An arginine flanked by leucines is the most distinctive residue of the site on the target, the bacterial flagellar protein FliJ. All structures here are modelled, and every effect on binding is predicted from them rather than measured.

Target sequence: MKTRYSPLVKLKKSTMDKSERQVQQKNADLNNAKKALESSYNSLDDISQPTSGNINNLLASRSLLSSQRDLIEHNKSWVSYANKQLEAAKLQFKKDMIEFEKFKYLEVQEIKKYQKELKVKETKDLDEIALMTFGKDYK

Starting design, a 79-residue helical minibinder: MSKREKLEAELKQYEELAEDFRADIKELEEADAANKALDGTPGAAPPPSVHTVKYAIKLLKHNLKEAEGVIKELEKQLQ

The two are predicted to dock like this:
Amino acid sequence: MKTRYSPLVKLKKSTMDKSERQVQQKNADLNNAKKALESSYNSLDDISQPTSGNINNLLASRSLLSSQRDLIEHNKSWVSYANKQLEAAKLQFKKDMIEFEKFKYLEVQEIKKYQKELKVKETKDLDEIALMTFGKDYK
Amino acid sequence: MSKREKLEAELKQYEELAEDFRADIKELEEADAANKALDGTPGAAPPPSVHTVKYAIKLLKHNLKEAEGVIKELEKQLQ
Repeated sequence: MKTRYSPLVKLKKSTMDKSERQVQQKNADLNNAKKALESSYNSLDDISQPTSGNINNLLASRSLLSSQRDLIEHNKSWVSYANKQLEAAKLQFKKDMIEFEKFKYLEVQEIKKYQKELKVKETKDLDEIALMTFGKDYK
Repeated sequence: MSKREKLEAELKQYEELAEDFRADIKELEEADAANKALDGTPGAAPPPSVHTVKYAIKLLKHNLKEAEGVIKELEKQLQ
């Protein structure tokens, strides 16, 4: 059954469903960022101390350590950003859910009102039929 | 290039590298102290940043010790 609210309820549902998918996507992005960070920490633990004081070995060690530190800091920033994006997506989804629920409630109330009016009309119609049947027989 | 000139050039390279390691260590120690002063941010990723800084300092100190050993050996050869 359609009410004056039904097109808007459909629109708000679609908007809510889209924002829910964004929450799911941002959560997956956060999990990927966390995995990348964990992987970069594991790679740091694998960096061994150079076995000799050869200058090329020391320069390579410094360069490798610096690069790994940069990667770790990049991944930490990625986790922080992904977390902020997830929280923003959750907030938007909450707003969209409230809007959908508001108009769904109004739609449900309109349907209930119409059903009540229909029952009253059915009772009146049956009473009128009964009066026409018996009234016609009474002169 | 003479043997002595090669040793002096090499010594200079190691001395510059050792100073770089000392600067790196100082930078990380200052960053570690600054992070401790700002600790308490809720919801943050676990403290692998503390582990990372301490591990990096350990590796840099090892590298510095190696460089200092080579410097000492080169100075002995140049006597």

The target's arginine, R62, shares a helix with I55, L58, L59 and L65. A loop from I47 to N54 joins this helix to another bearing Y41, L44 and D45. Each step makes one substitution in the best design so far and is compared with that design.

Y55G, in the binder's second helix, leaves the prediction about level, and the starting design stays. Neither version can be placed reliably on the target, so contacts cannot explain the result.

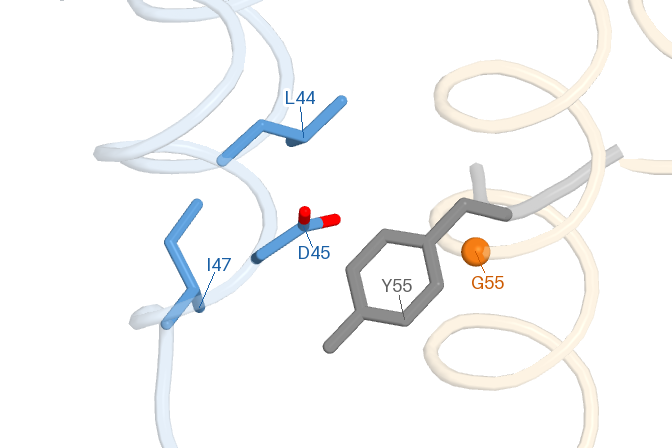
Y55G near target L44, D45 and I47, with the old side chain gray, the new residue orange and target residues blue. Throughout, dashed lines are the polar contacts of just the one model drawn; a bond that most other predictions lack is treated as absent in the text.

N63Q, further along the same helix, comes out behind in the prediction and is dropped. Glutamine extends the amide side chain by one carbon, but with both binding modes uncertain, the loss cannot be traced to a contact.

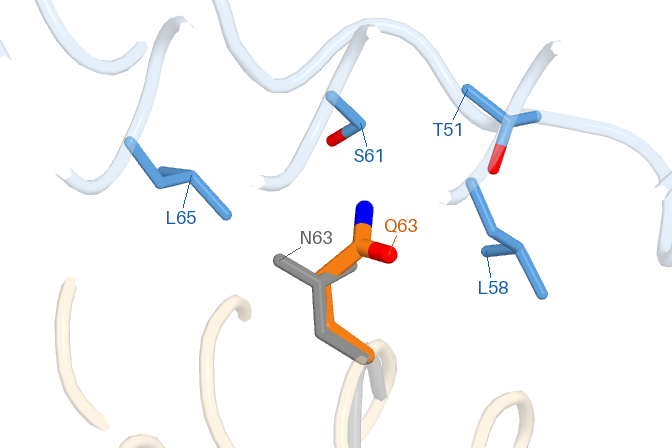
N63Q near target T51, L58, S61 and L65, with the old binder overlaid on the new pose.

P48A, early in the second helix, is predicted to stabilize the complex greatly and is carried forward. The binder now takes a well-defined position, with A48 resting against target Y41. Alanine supplies the backbone NH that proline lacks and removes its ring constraint, so the gain may owe as much to helix geometry as to this small contact.

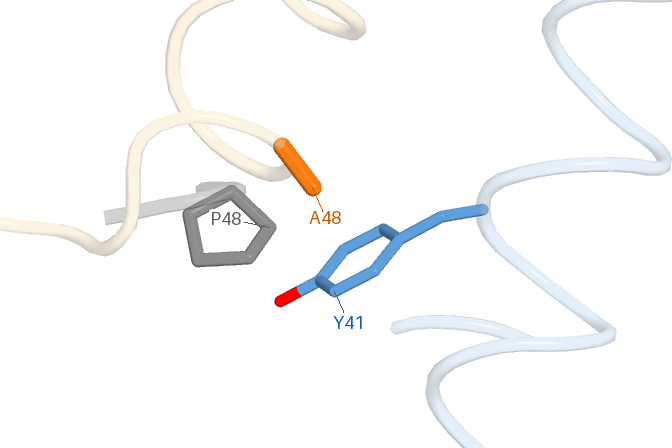
P48A beside target Y41.

H62F, in the second helix, is expected to give a much weaker binder and is not kept. Histidine lies against Q49 and P50 in the target's loop and hydrogen-bonds to the P50 backbone. Phenylalanine has no polar ring atom to make that bond, which may be why the model can no longer place the binder with confidence.

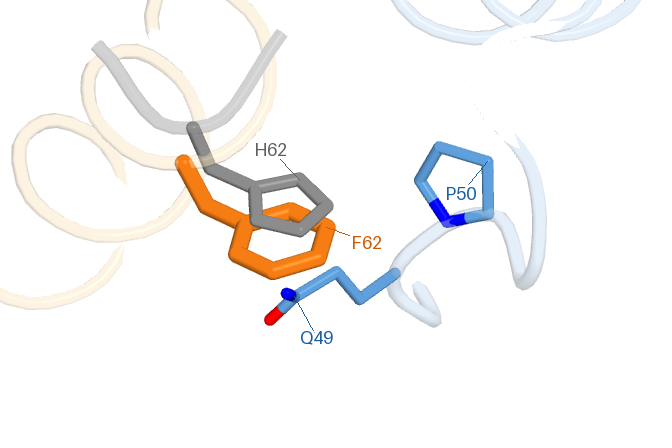
H62F beside target Q49 and P50.

E66L, a turn further along, comes out ahead in the prediction and joins the best design so far. Glutamate only grazes target S52, G53 and L58, whereas leucine packs against all three and P50. Binder Y14 also gains packing with target L58, as does binder L59 with target L65. A nonpolar side chain probably suits this junction of loop and helix better than a carboxylate, which is costly to shield from water.

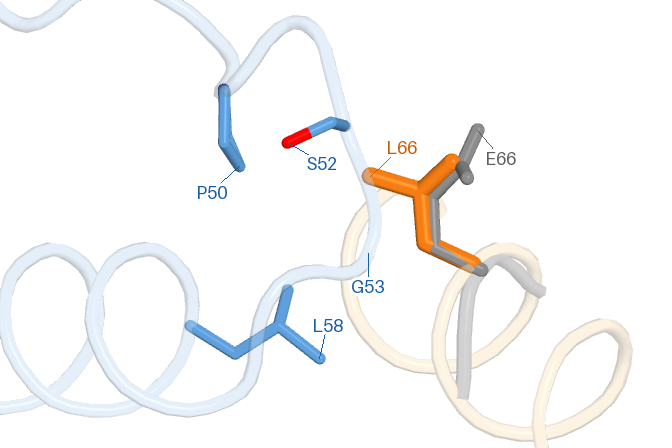
E66L among target P50, S52, G53 and L58.

L60K, in the second helix, is predicted to destabilize the complex, so leucine stays. Leucine contacts target L65, while the lysine variant docks differently and meets target L71 instead. A charge may be unwelcome beside L65, though the changed pose makes a local explanation tentative.

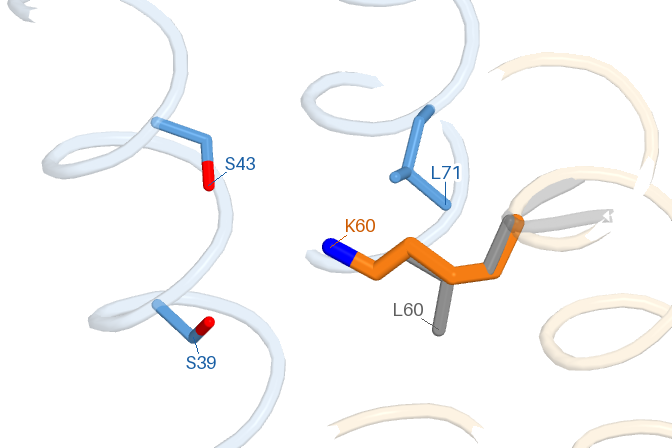
L60K near target S39, S43 and L71, with the old binder overlaid on the new pose.

With N63H, the design is expected to be a weaker binder and is set aside. Asparagine sits against target P50 and L58 and hydrogen-bonds to S61. Histidine keeps these contacts and adds packing with S61, but binder Y14 and T52 lose their packing with target L58 and I72, respectively. Accommodating the larger ring may shift the binder at the expense of other contacts.

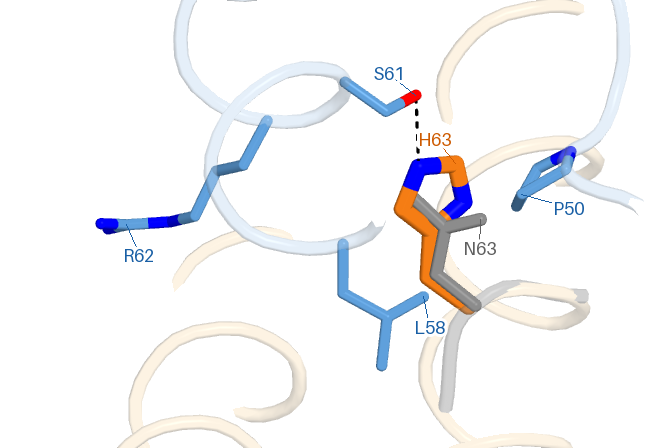
N63H among target P50, L58, S61 and R62.

F21W, in the first helix, falls far behind in the prediction and is discarded. Both rings lie against target L58 and R62, yet the salt bridge from binder D24 to R62 disappears, along with the hydrogen bonds from binder S49 to target K76 and binder H51 to target D45. The bulkier indole plausibly pushes these polar partners out of alignment.

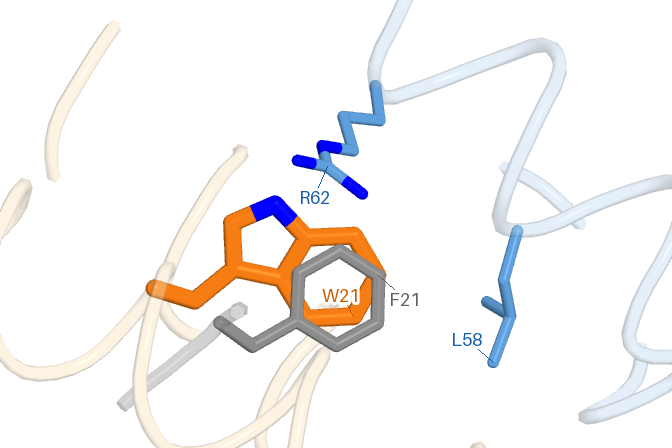
F21W beside target L58 and R62.

L59S, midway along the binder's second helix, is predicted to destabilize the complex and is not retained. Leucine spans target I47, Q49 and L65, whereas serine only brushes the last two. Binder T52, H62 and L66 each lose some packing as well. Serine appears too short and polar to fill the space between the target's loop and helix.

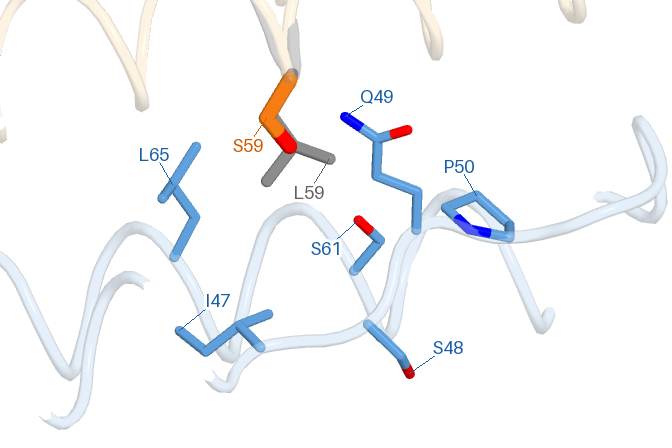
L59S with surrounding target residues, including I47, Q49 and L65.

A much weaker binder is expected from Y14A, in the first helix, so tyrosine remains. It hydrogen-bonds to the target backbone at G53 and I55 and packs against I55 and L58, while alanine makes no lasting contact. Binder E10, L17 and D24 gain packing, but S49, H51 and T52 lose their contacts with target K76, D45 and I72, respectively. The tyrosine seems to help orient the whole binder.

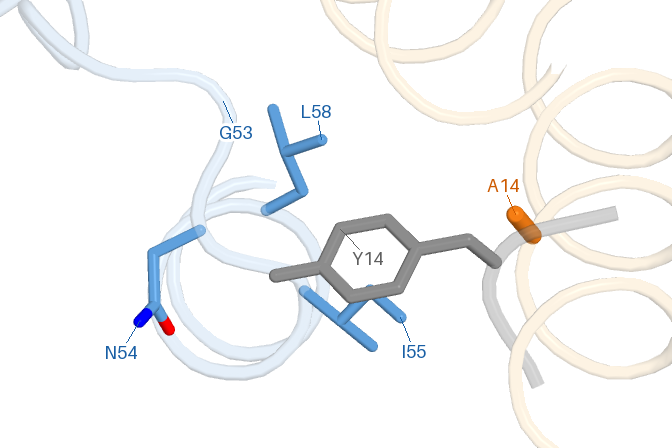
Y14A beside target G53, N54, I55 and L58.

F21D makes little difference to the prediction, and the best design so far keeps phenylalanine. Aspartate trades packing against target L58 and R62 for a salt bridge to R62. Meanwhile binder D20 loses its own bridge and packing with that arginine, and binder L17 moves from target L59 to R62. These changes may roughly cancel. Together with F21W, this suggests that excess bulk matters more here than loss of the ring.

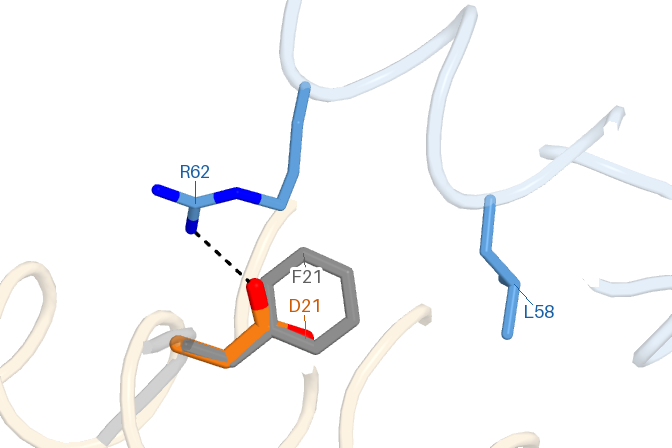
F21D beside target L58 and R62.

H51R, early in the second helix, is predicted to stabilize the complex and is carried forward. The hydrogen bond to target D45 becomes a salt bridge. Arginine's reach and dependable positive charge probably suit this carboxylate well enough to outweigh the packing lost between binder T52 and target I72, and between binder H62 and target P50.

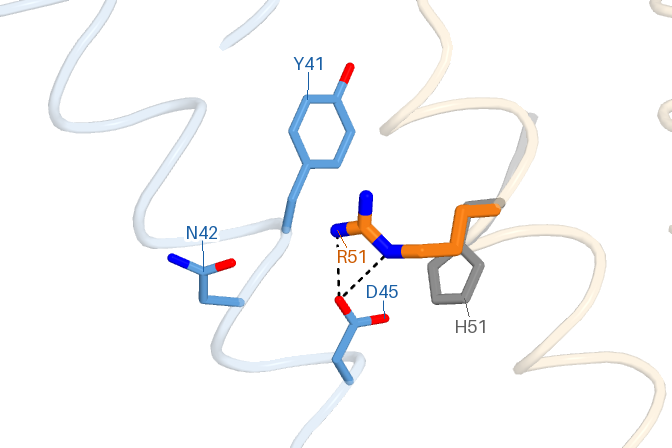
H51R near target Y41, N42 and D45.

L59E puts the binder far behind in the prediction and is rejected. Glutamate still meets target Q49 and L65 and adds a hydrogen bond to Q49, but loses I47. Binder A56 also parts from target L65, and binder L66 from target G53. The new bond probably cannot repay the cost of partly burying a charge. Like L59S, this step points to a need for nonpolar bulk.

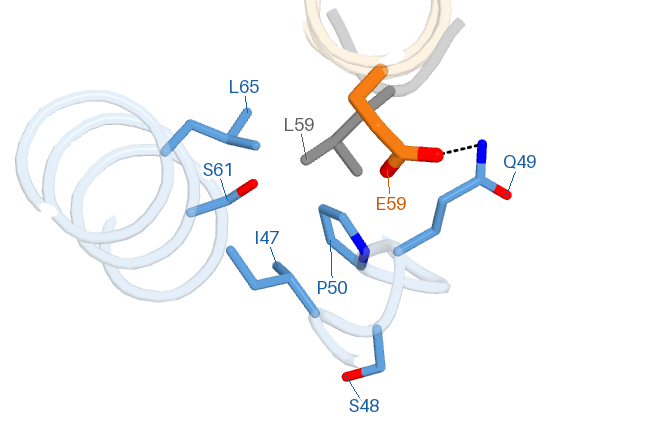
L59E with surrounding target residues, including I47, Q49 and L65.

L60V leaves the predicted stability essentially unchanged and is not adopted. The shorter valine scarcely reaches target L65, which leucine packs against. Given the result for lysine, staying nonpolar may matter more at this position than close contact.

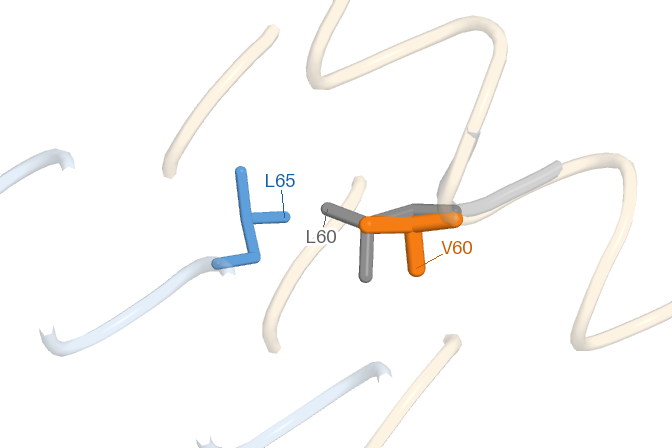
L60V beside target L65.

N63L comes out about even in the prediction, so asparagine stays. Leucine keeps the contacts with target P50 and L58 and replaces the hydrogen bond to S61 with packing, while binder H62 regains its packing with P50. Leucine resembles asparagine in shape, whereas glutamine is longer and histidine carries a ring, so fit may count for more than polarity here.

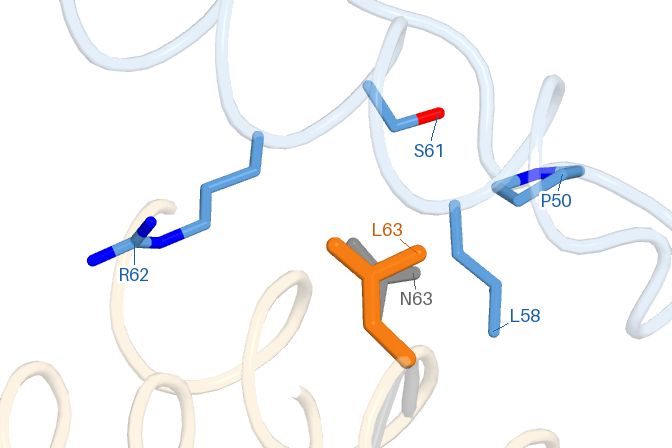
N63L among target P50, L58, S61 and R62.

S49L, early in the second helix, is predicted to destabilize the complex severely and is dropped. Both residues contact target Y41, but only serine hydrogen-bonds to target K76. Binder E27 gains a salt bridge to target R69 and binder T52 a hydrogen bond to the Y41 backbone, while binder Y55 and A56 lose packing with target D45 and L65, respectively. The missing hydroxyl, the added bulk or both may seat the helix less favorably.

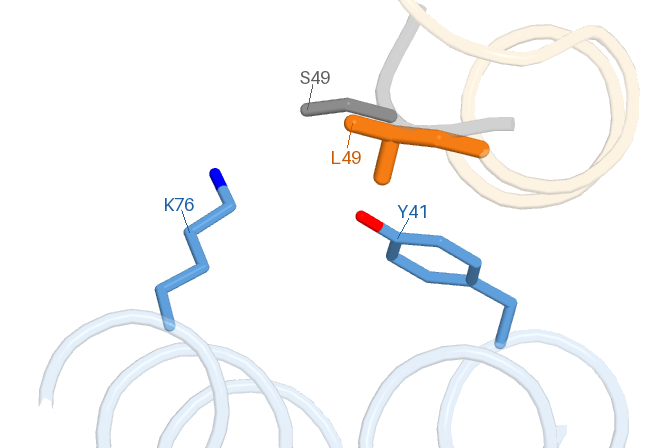
S49L beside target Y41 and K76.

The best design overall carries P48A+E66L+H51R. It comes out far ahead of the start in the prediction, with a confidently modelled interface.

Final sequence: MSKREKLEAELKQYEELAEDFRADIKELEEADAANKALDGTPGAAPPASVRTVKYAIKLLKHNLKLAEGVIKELEKQLQ

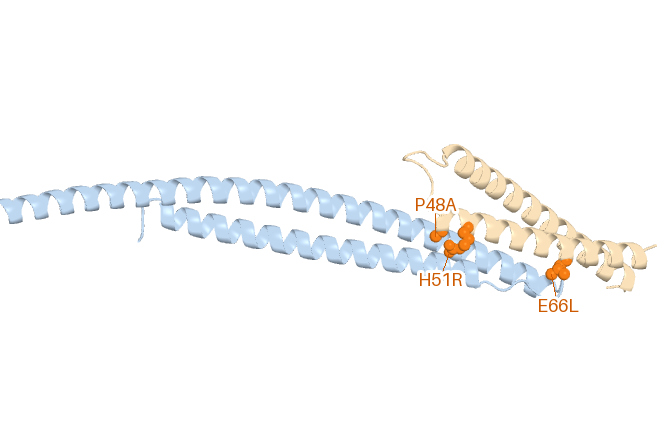
The final complex, with the target pale blue, the binder pale orange and the side chains of P48A+E66L+H51R as orange spheres.

Against this target, the predictions favor a nonpolar center held in place by specific polar contacts. Leucines at binder positions 59 and 66 cover target I47, P50, L58 and L65. Binder Y14 and H62 supply rings that both pack and hydrogen-bond to the backbone in and beside the target's loop. Near target Y41, the preferred binder residues are small: alanine at 48, and serine at 49 to bond with target K76. Complementary charges complete the interface, with binder R51 facing target D45, and binder D20 and D24 facing target R62.

The predictions tolerate aspartate at binder position 21, valine at 60 and leucine at 63, each tried singly. They disfavor proline at 48, serine or glutamate at 59, lysine at 60 and glutamate at 66. They also argue against stripping the hydrogen-bonding groups from 14, 49 or 62, and against larger side chains such as tryptophan at 21 or histidine at 63, even when the local contacts survive.